Redesigning a minibinder against a phage protein

The starting design was a helical minibinder of 91 residues, modelled with its second and fourth helices lying against a phage protein from Pseudomonadota. No binding was measured here, and all the structures and outcomes were computed predictions.

The target sequence, possibly one domain of the protein: MISVKLIKDSTFKVTVESKTTTQHEVHVENNFYQALTKSRIGYEDLIKLSFEFLLEREPNTSILSRFDLEVISQYFPEYESEIKKRFKS

The starting binder: MSEEVKKIAEERFGSFAGKVLINEAEEAKRDGLAEEYRDAFLEEQENYLKIDIDKYKEQGDDDMAIQYENEREILKFMFLLLSGKEDELNQ

Co-folded model of the target and the binder:
Amino acid sequence: MISVKLIKDSTFKVTVESKTTTQHEVHVENNFYQALTKSRIGYEDLIKLSFEFLLEREPNTSILSRFDLEVISQYFPEYESEIKKRFKS
Amino acid sequence: MSEEVKKIAEERFGSFAGKVLINEAEEAKRDGLAEEYRDAFLEEQENYLKIDIDKYKEQGDDDMAIQYENEREILKFMFLLLSGKEDELNQ
Repeated sequence: MISVKLIKDSTFKVTVESKTTTQHEVHVENNFYQALTKSRIGYEDLIKLSFEFLLEREPNTSILSRFDLEVISQYFPEYESEIKKRFKS
Repeated sequence: MSEEVKKIAEERFGSFAGKVLINEAEEAKRDGLAEEYRDAFLEEQENYLKIDIDKYKEQGDDDMAIQYENEREILKFMFLLLSGKEDELNQ
């Protein structure tokens, strides 16, 4: 289960409940959010889809505890296209 | 950075985290900032040592204890990389 809560200023606390529960602080640059989603989904939904993408590839215990969301696209070239498919843009 | 070090990072911390850590170390070395980043990671490691992990375990919050232990291992790993002590990454 993935829950997303705004802390402040586009920084979110993400709690992932799997075999273990982990917590992550994720920052989302507005320019990145706008370019990827064109505001078709909210920040919380984008972050949830992004964590679902990561969890298909690794356990939550291997996800960084603090990072900028856009970093995912630097290391997973398919990330942006997969996210777009999932929110049916 | 050697392929062996990259393998260690990804096996120990996962594909995403491992790639990020290696890239940050490579950028710091390339930009001549290795010592500055090393000192920042050491300071962050010292902050994590103040976290009472045993208190979380006593309270039954094993998940947070594990997560903090993993963070301390990441910081130690980065300190060794940026100190030029790659030999000490192997057990």

On the binder's second helix, Phe16 sat among the target's Leu54, Val71, Ile72, Tyr75 and Phe76, while Ala17 and Val20 rested on target Leu64. On the fourth helix, Asp63, Met64 and Gln67 ran along the target's Thr20 to Gln23, mostly a strand, and Glu71 hydrogen bonded to target Ser65. Each round made substitutions in the template, meaning the best design up to that point.

The first round changed phenylalanine 16 to leucine, lysine 19 to leucine and glutamate 71 to glutamine, and seemed to hurt predicted binding badly. Phe16 had filled a hydrophobic patch, Lys19 had leaned on target Tyr75, and Glu71 had bonded to target Ser65. The variant gave up an aromatic ring and two charges. It had no reliable pose, so the loss could not be traced to any one of them.

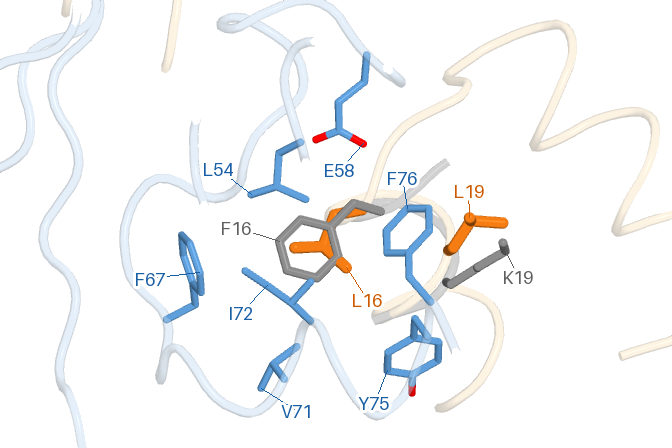
Phenylalanine 16 and lysine 19, both changed to leucine, near target Leu54, Val71, Tyr75 and Phe76, with old side chains gray, new ones orange and target residues blue. In every panel, a dashed line is a polar contact in that particular model; some don't hold up in repeat predictions, and the text doesn't count them.

In round two, phenylalanine 16 to tyrosine, valine 20 to asparagine and glutamine 67 to tyrosine were predicted to strongly disfavor the complex. Val20 had covered target Leu64 and Tyr75, and Gln67 had bonded to the backbone of target Gln23. No dependable placement emerged. Burying polar groups on a greasy surface, or putting a bulky ring against the strand, could each have been costly.

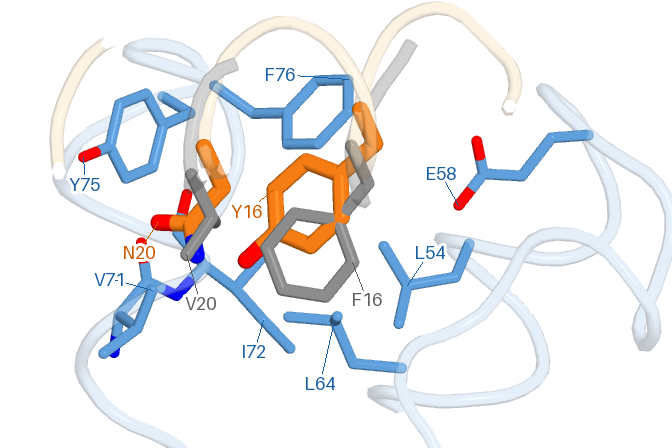
Phenylalanine 16 to tyrosine and valine 20 to asparagine, overlaid on the template's pose near target Leu64, Val71 and Tyr75.

The variant with phenylalanine 16 to methionine, glutamine 67 to valine and glutamate 71 to asparagine was modelled as binding far less tightly than the template. Its position on the target was uncertain. Methionine kept position 16 hydrophobic, but valine's side chain cannot hydrogen bond as Gln67 had, and asparagine may have been too short to reach target Ser65.

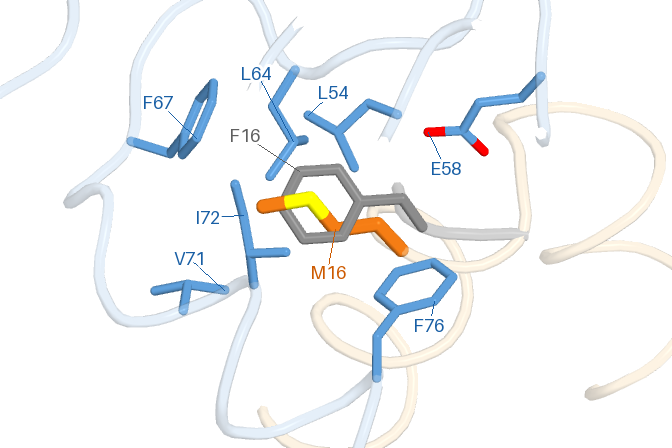
Phenylalanine 16 to methionine beside target Leu54, Leu64, Val71 and Phe76.

With alanine 17 to leucine, lysine 19 to arginine and glutamine 67 to methionine, predicted binding deteriorated. Ala17 had sat against target Leu64, where leucine might have been crowded. Arginine preserved the charge beside target Tyr75, while methionine roughly matched glutamine's length without its amide. The variant could not be placed with confidence, leaving the cause open.

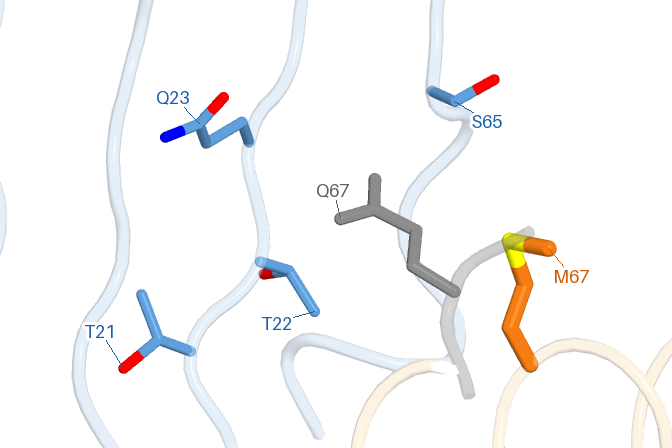
Glutamine 67 to methionine beside target Thr21, Thr22, Gln23 and Ser65.

Changing glutamine 67 to serine and asparagine 70 to glutamine seemed to hurt predicted binding. Asn70, also on the fourth helix, had made no lasting contact, whereas Gln67 had touched target Thr22 and bonded to Gln23. The new pose was unresolved, but serine was plausibly too short to reach the strand.

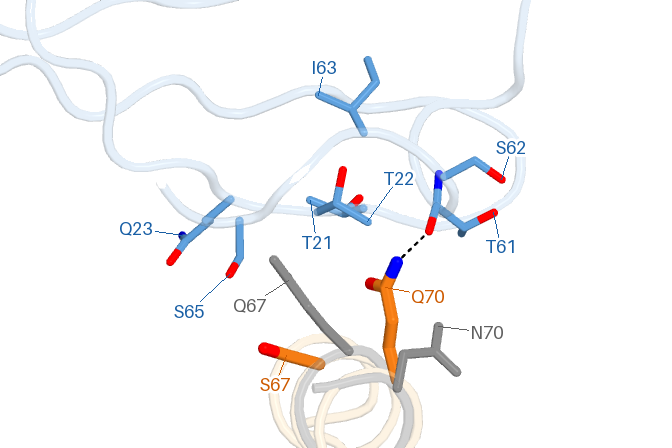
Glutamine 67 to serine and asparagine 70 to glutamine near target Thr22, Gln23, Thr61 and Ser65.

Round six combined phenylalanine 16 to tyrosine, alanine 17 to methionine and glutamate 71 to arginine, which heavily disfavored the modelled complex. Two side chains grew against the hydrophobic patch, and the partner of target Ser65 reversed its charge. With no trustworthy pose to inspect, either crowding or a lost hydrogen bond remained possible.

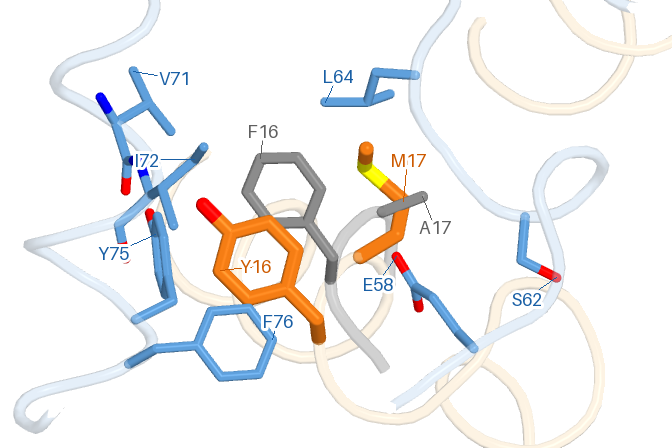
Phenylalanine 16 to tyrosine and alanine 17 to methionine, overlaid on the template's pose near target Ser62, Leu64 and Tyr75.

The variant carrying serine 15 to valine and lysine 19 to glycine was predicted to bind more tightly, and became the template. Ser15 had only grazed target Glu58, whereas Val15 made a backbone hydrogen bond to it and nestled against target Phe76. Gly19 kept little of lysine's contact with target Tyr75, and the bond from binder Asn23 to that tyrosine disappeared. The added nonpolar contact may have outweighed these losses, though neither substitution was tried alone.

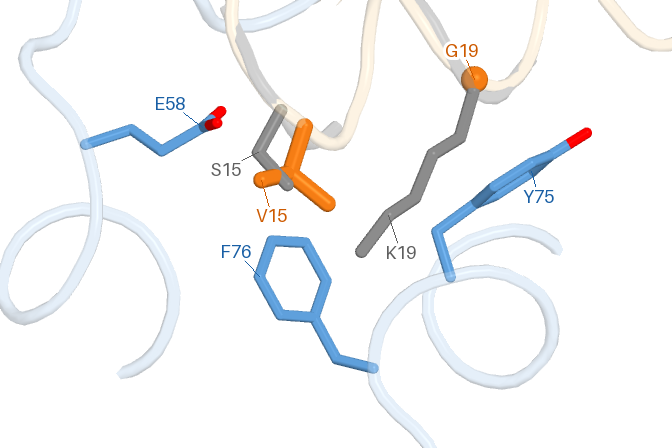
Serine 15 to valine and lysine 19 to glycine beside target Glu58, Tyr75 and Phe76.

For methionine 64 to phenylalanine, glutamine 67 to methionine and glutamate 71 to arginine, predicted binding fell sharply. These fourth-helix residues had met target Gln23, Thr22 and Ser65, and the variant found no settled pose. Replacing both hydrogen-bonding partners while adding a rigid ring probably suited this polar surface poorly.

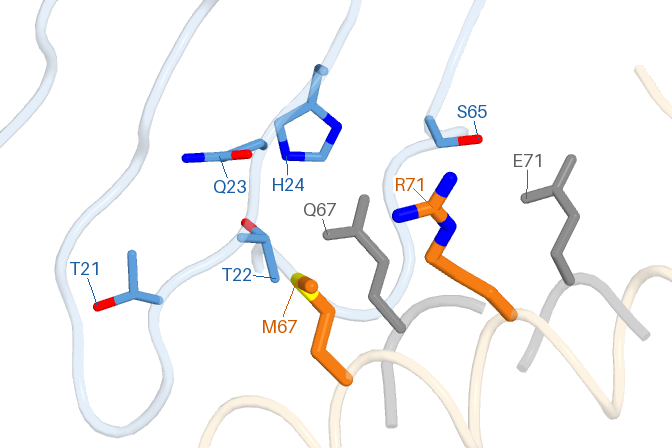
Glutamine 67 to methionine and glutamate 71 to arginine near target Thr22, Gln23, His24 and Ser65.

Tyrosine 48 to glutamate, on its own, seemed to help predicted binding and was carried forward. The position lay on the binder's third helix and had no steady contact with the target before or after, so the contacts did not explain the gain.

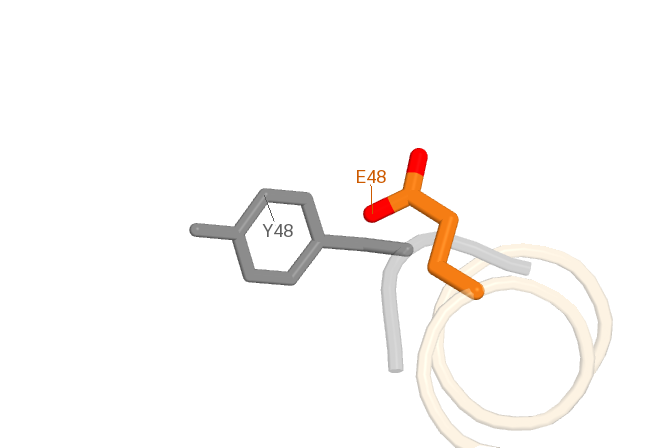
Tyrosine 48 to glutamate, with no target residue near enough to draw.

Relative to this template, valine 15 to threonine, aspartate 63 to arginine and methionine 64 to valine greatly disfavored the computed complex. Threonine put a hydroxyl where Val15 had met target Phe76. Arginine replaced a short acid that had bonded to the backbone of target Thr21, and valine shortened the side chain facing target Gln23. Any of these might have contributed, as no reliable pose was found.

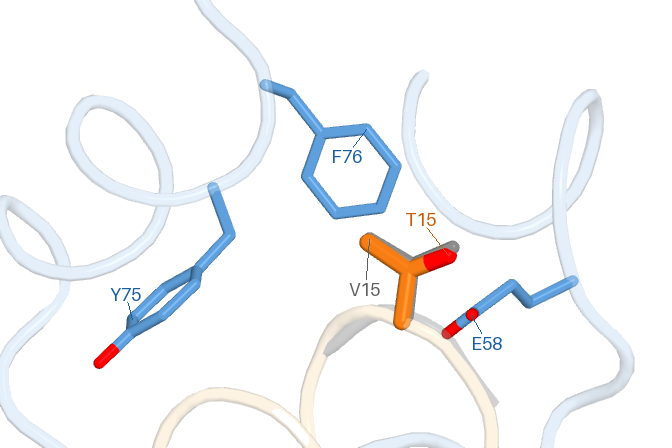
Valine 15 to threonine beside target Glu58, Tyr75 and Phe76.

The variant with phenylalanine 13 to serine and methionine 64 to serine was expected to bind much less tightly. Phe13, on the first helix, had bonded to target Ser62 through the backbone, and Met64 had lain against target Gln23. The variant's placement was unclear. Serine has the same backbone groups, so the loss of two large nonpolar side chains seemed the likelier cause.

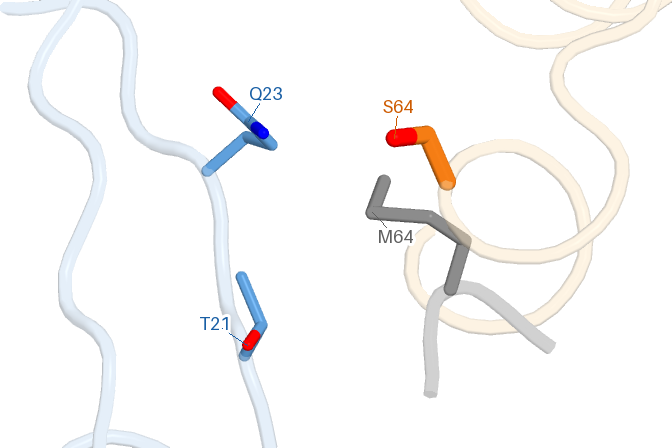
Methionine 64 to serine beside target Thr21 and Gln23.

With phenylalanine 16 to valine, alanine 34 to aspartate and isoleucine 74 to lysine, predicted binding improved, and all three entered the template. Val16 kept phenylalanine's contacts with target Leu64, Tyr75 and Phe76, but lost those with Leu54, Ile63, Phe67, Val71 and Ile72, along with the backbone bond to Glu58. Asp34, in a loop, made no steady contact, and Lys74 newly brushed target Leu64.

Elsewhere, binder Gly19 gained a backbone hydrogen bond to target Tyr75, and binder Gln67 gained a bond to target Ser65. The smaller residue may have let the helices settle differently, although the credit belonged to the group. The earlier replacements at position 16 had come with other substitutions and a different template, so they had never shown that the ring was essential.

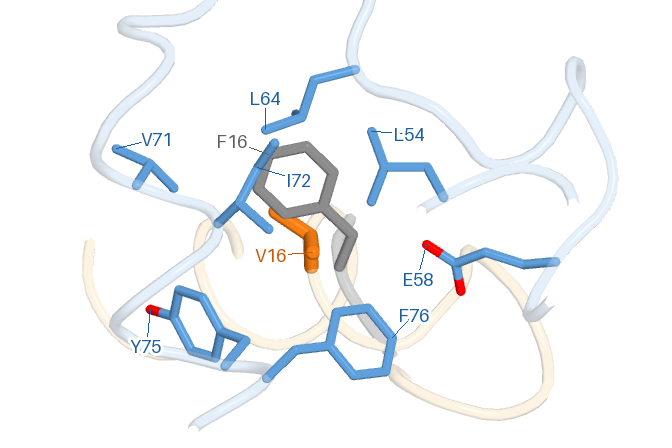
Phenylalanine 16 to valine among target Leu54, Leu64, Val71, Tyr75 and Phe76.

Phenylalanine 13 to aspartate, made alone, seemed to damage predicted binding severely and left no convincing pose. By then Phe13 only skimmed target Ser62, too light a contact to explain the result. As with serine earlier, a small polar residue may have removed packing that supported the binder's own helices.

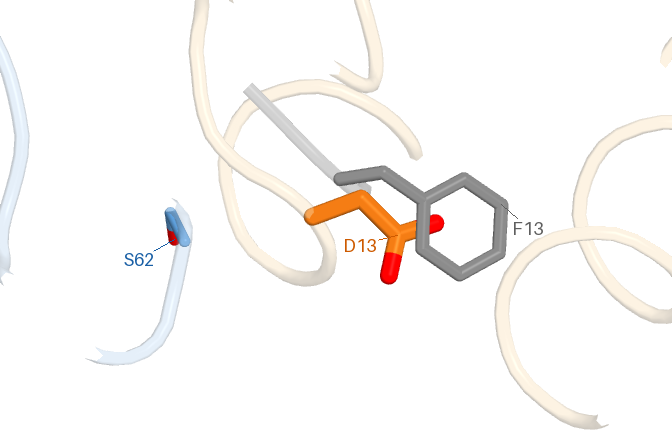
Phenylalanine 13 to aspartate near target Ser62.

Alanine 25 to valine, alanine 28 to valine and isoleucine 66 to leucine together favored the modelled complex and were kept. Neither second-helix position touched the target consistently before or after, while Leu66, on the fourth helix, gained a faint contact with target Thr20. Better packing within the binder was possible, but the interface offered little explanation.

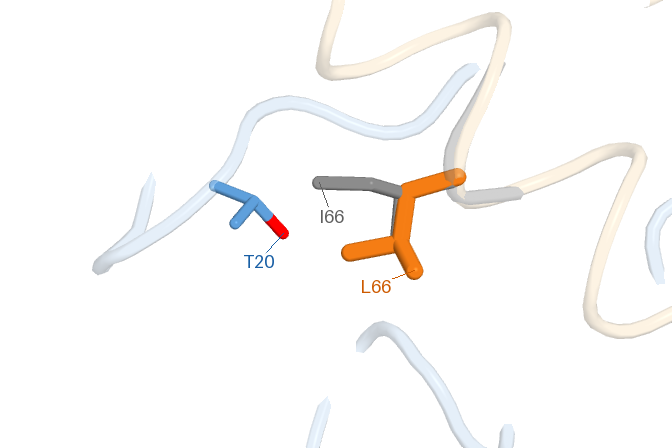
Isoleucine 66 to leucine near target Thr20.

The variant with alanine 17 to glutamate and aspartate 63 to glutamate was predicted to bind far more weakly, and its pose was unresolved. One substitution put a larger, charged group against target Leu64. The other kept the charge at position 63 but lengthened the side chain, perhaps spoiling its fit against target Thr20 and the backbone of Thr21.

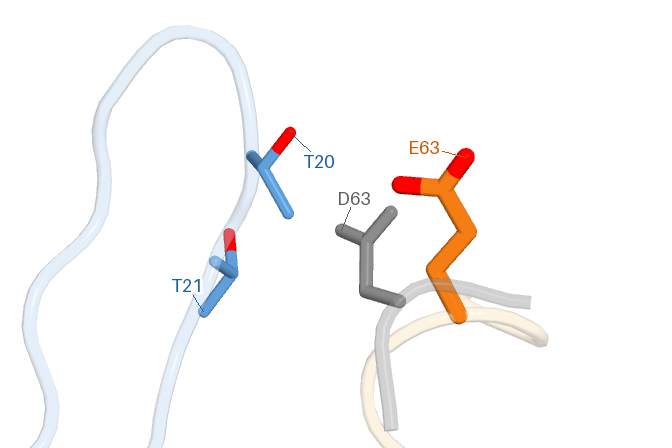
Aspartate 63 to glutamate beside target Thr20 and Thr21.

After glycine 14 to asparagine and valine 16 to alanine, computed binding deteriorated greatly. Gly14 had sat in a loop, just within reach of target Glu58 and Ser62, and Val16 had covered target Leu64, Tyr75 and Phe76. No firm pose emerged. Alanine may have been too small for that patch, or the loop may have needed glycine's freedom to turn.

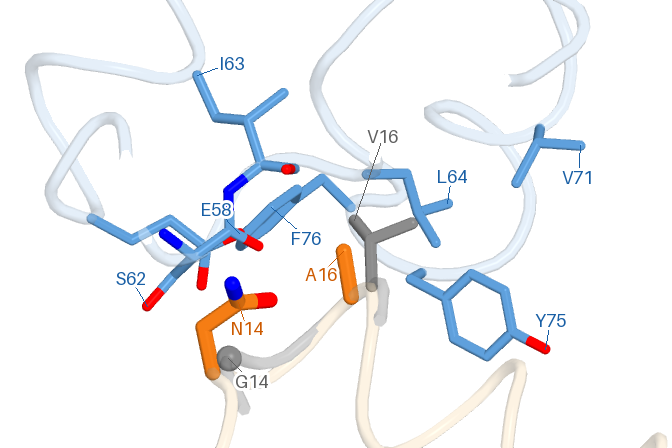
Valine 16 to alanine and glycine 14 to asparagine, overlaid on the template's pose near target Glu58, Ser62, Leu64 and Tyr75.

The single substitution alanine 17 to valine seemed to hurt predicted binding greatly, leaving the binder without a dependable placement. Valine is also nonpolar, so the likely trouble was its extra bulk against target Leu64. A tight space would also fit the losses in the rounds that put leucine, methionine or glutamate here.

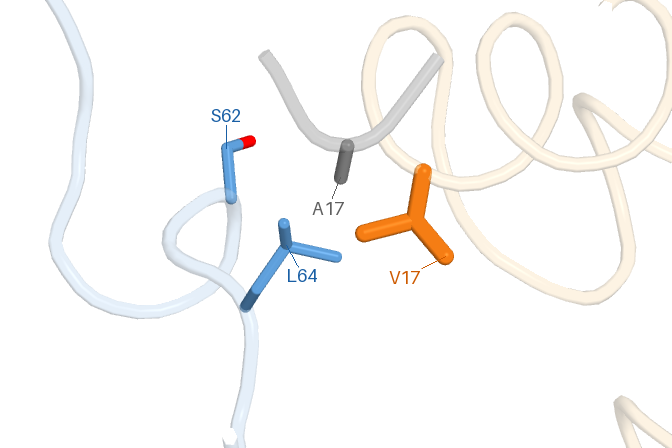
Alanine 17 to valine beside target Ser62 and Leu64.

Relative to the template, glycine 14 to threonine and asparagine 70 to histidine strongly disfavored the predicted complex. Gly14 had been in light contact with target Glu58 and Ser62, and Asn70 with target Thr61. The variant could not be placed reliably. Threonine, like asparagine before it, may have restricted the loop, but histidine's share could not be separated.

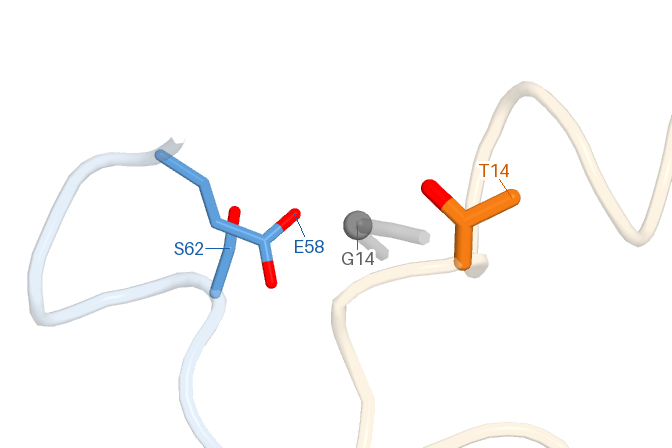
Glycine 14 to threonine, overlaid on the template's pose near target Glu58 and Ser62.

The best design overall came from round fourteen. It had a confidently modelled interface and was predicted to bind far better than the start. It carried Val15, Val16, Gly19, Val25, Val28, Asp34, Glu48, Leu66 and Lys74.

Its sequence: MSEEVKKIAEERFGVVAGGVLINEVEEVKRDGLDEEYRDAFLEEQENELKIDIDKYKEQGDDDMALQYENEREKLKFMFLLLSGKEDELNQ

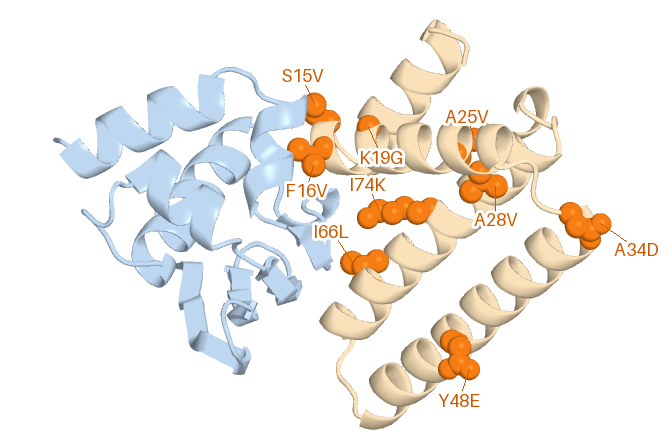
The final complex, with the target pale blue, the binder pale orange and the side chains that differ from the start as orange spheres.

Against the target's Leu64, Tyr75 and Phe76, the predictions favored compact nonpolar side chains on the binder's second helix, with valines at 15, 16 and 20 and nothing larger than alanine at 17. Backbone hydrogen bonds from Val15 to target Glu58 and from Gly19 to target Tyr75 completed that contact. Along the target's strand and Ser65, they favored a mostly polar fourth helix: a short acid at 63 for Thr21, methionine at 64 against Gln23, glutamine at 67 for both Gln23 and Ser65, and glutamate at 71 for Ser65.

The clearest things to avoid, each tested alone, were extra bulk at binder position 17 and aspartate in place of Phe13. Every variant that replaced the binder's Gly14, Asp63, Met64, Gln67 or Glu71 also fared worse, though always alongside other substitutions, so the predictions favored keeping those residues without showing that each was indispensable.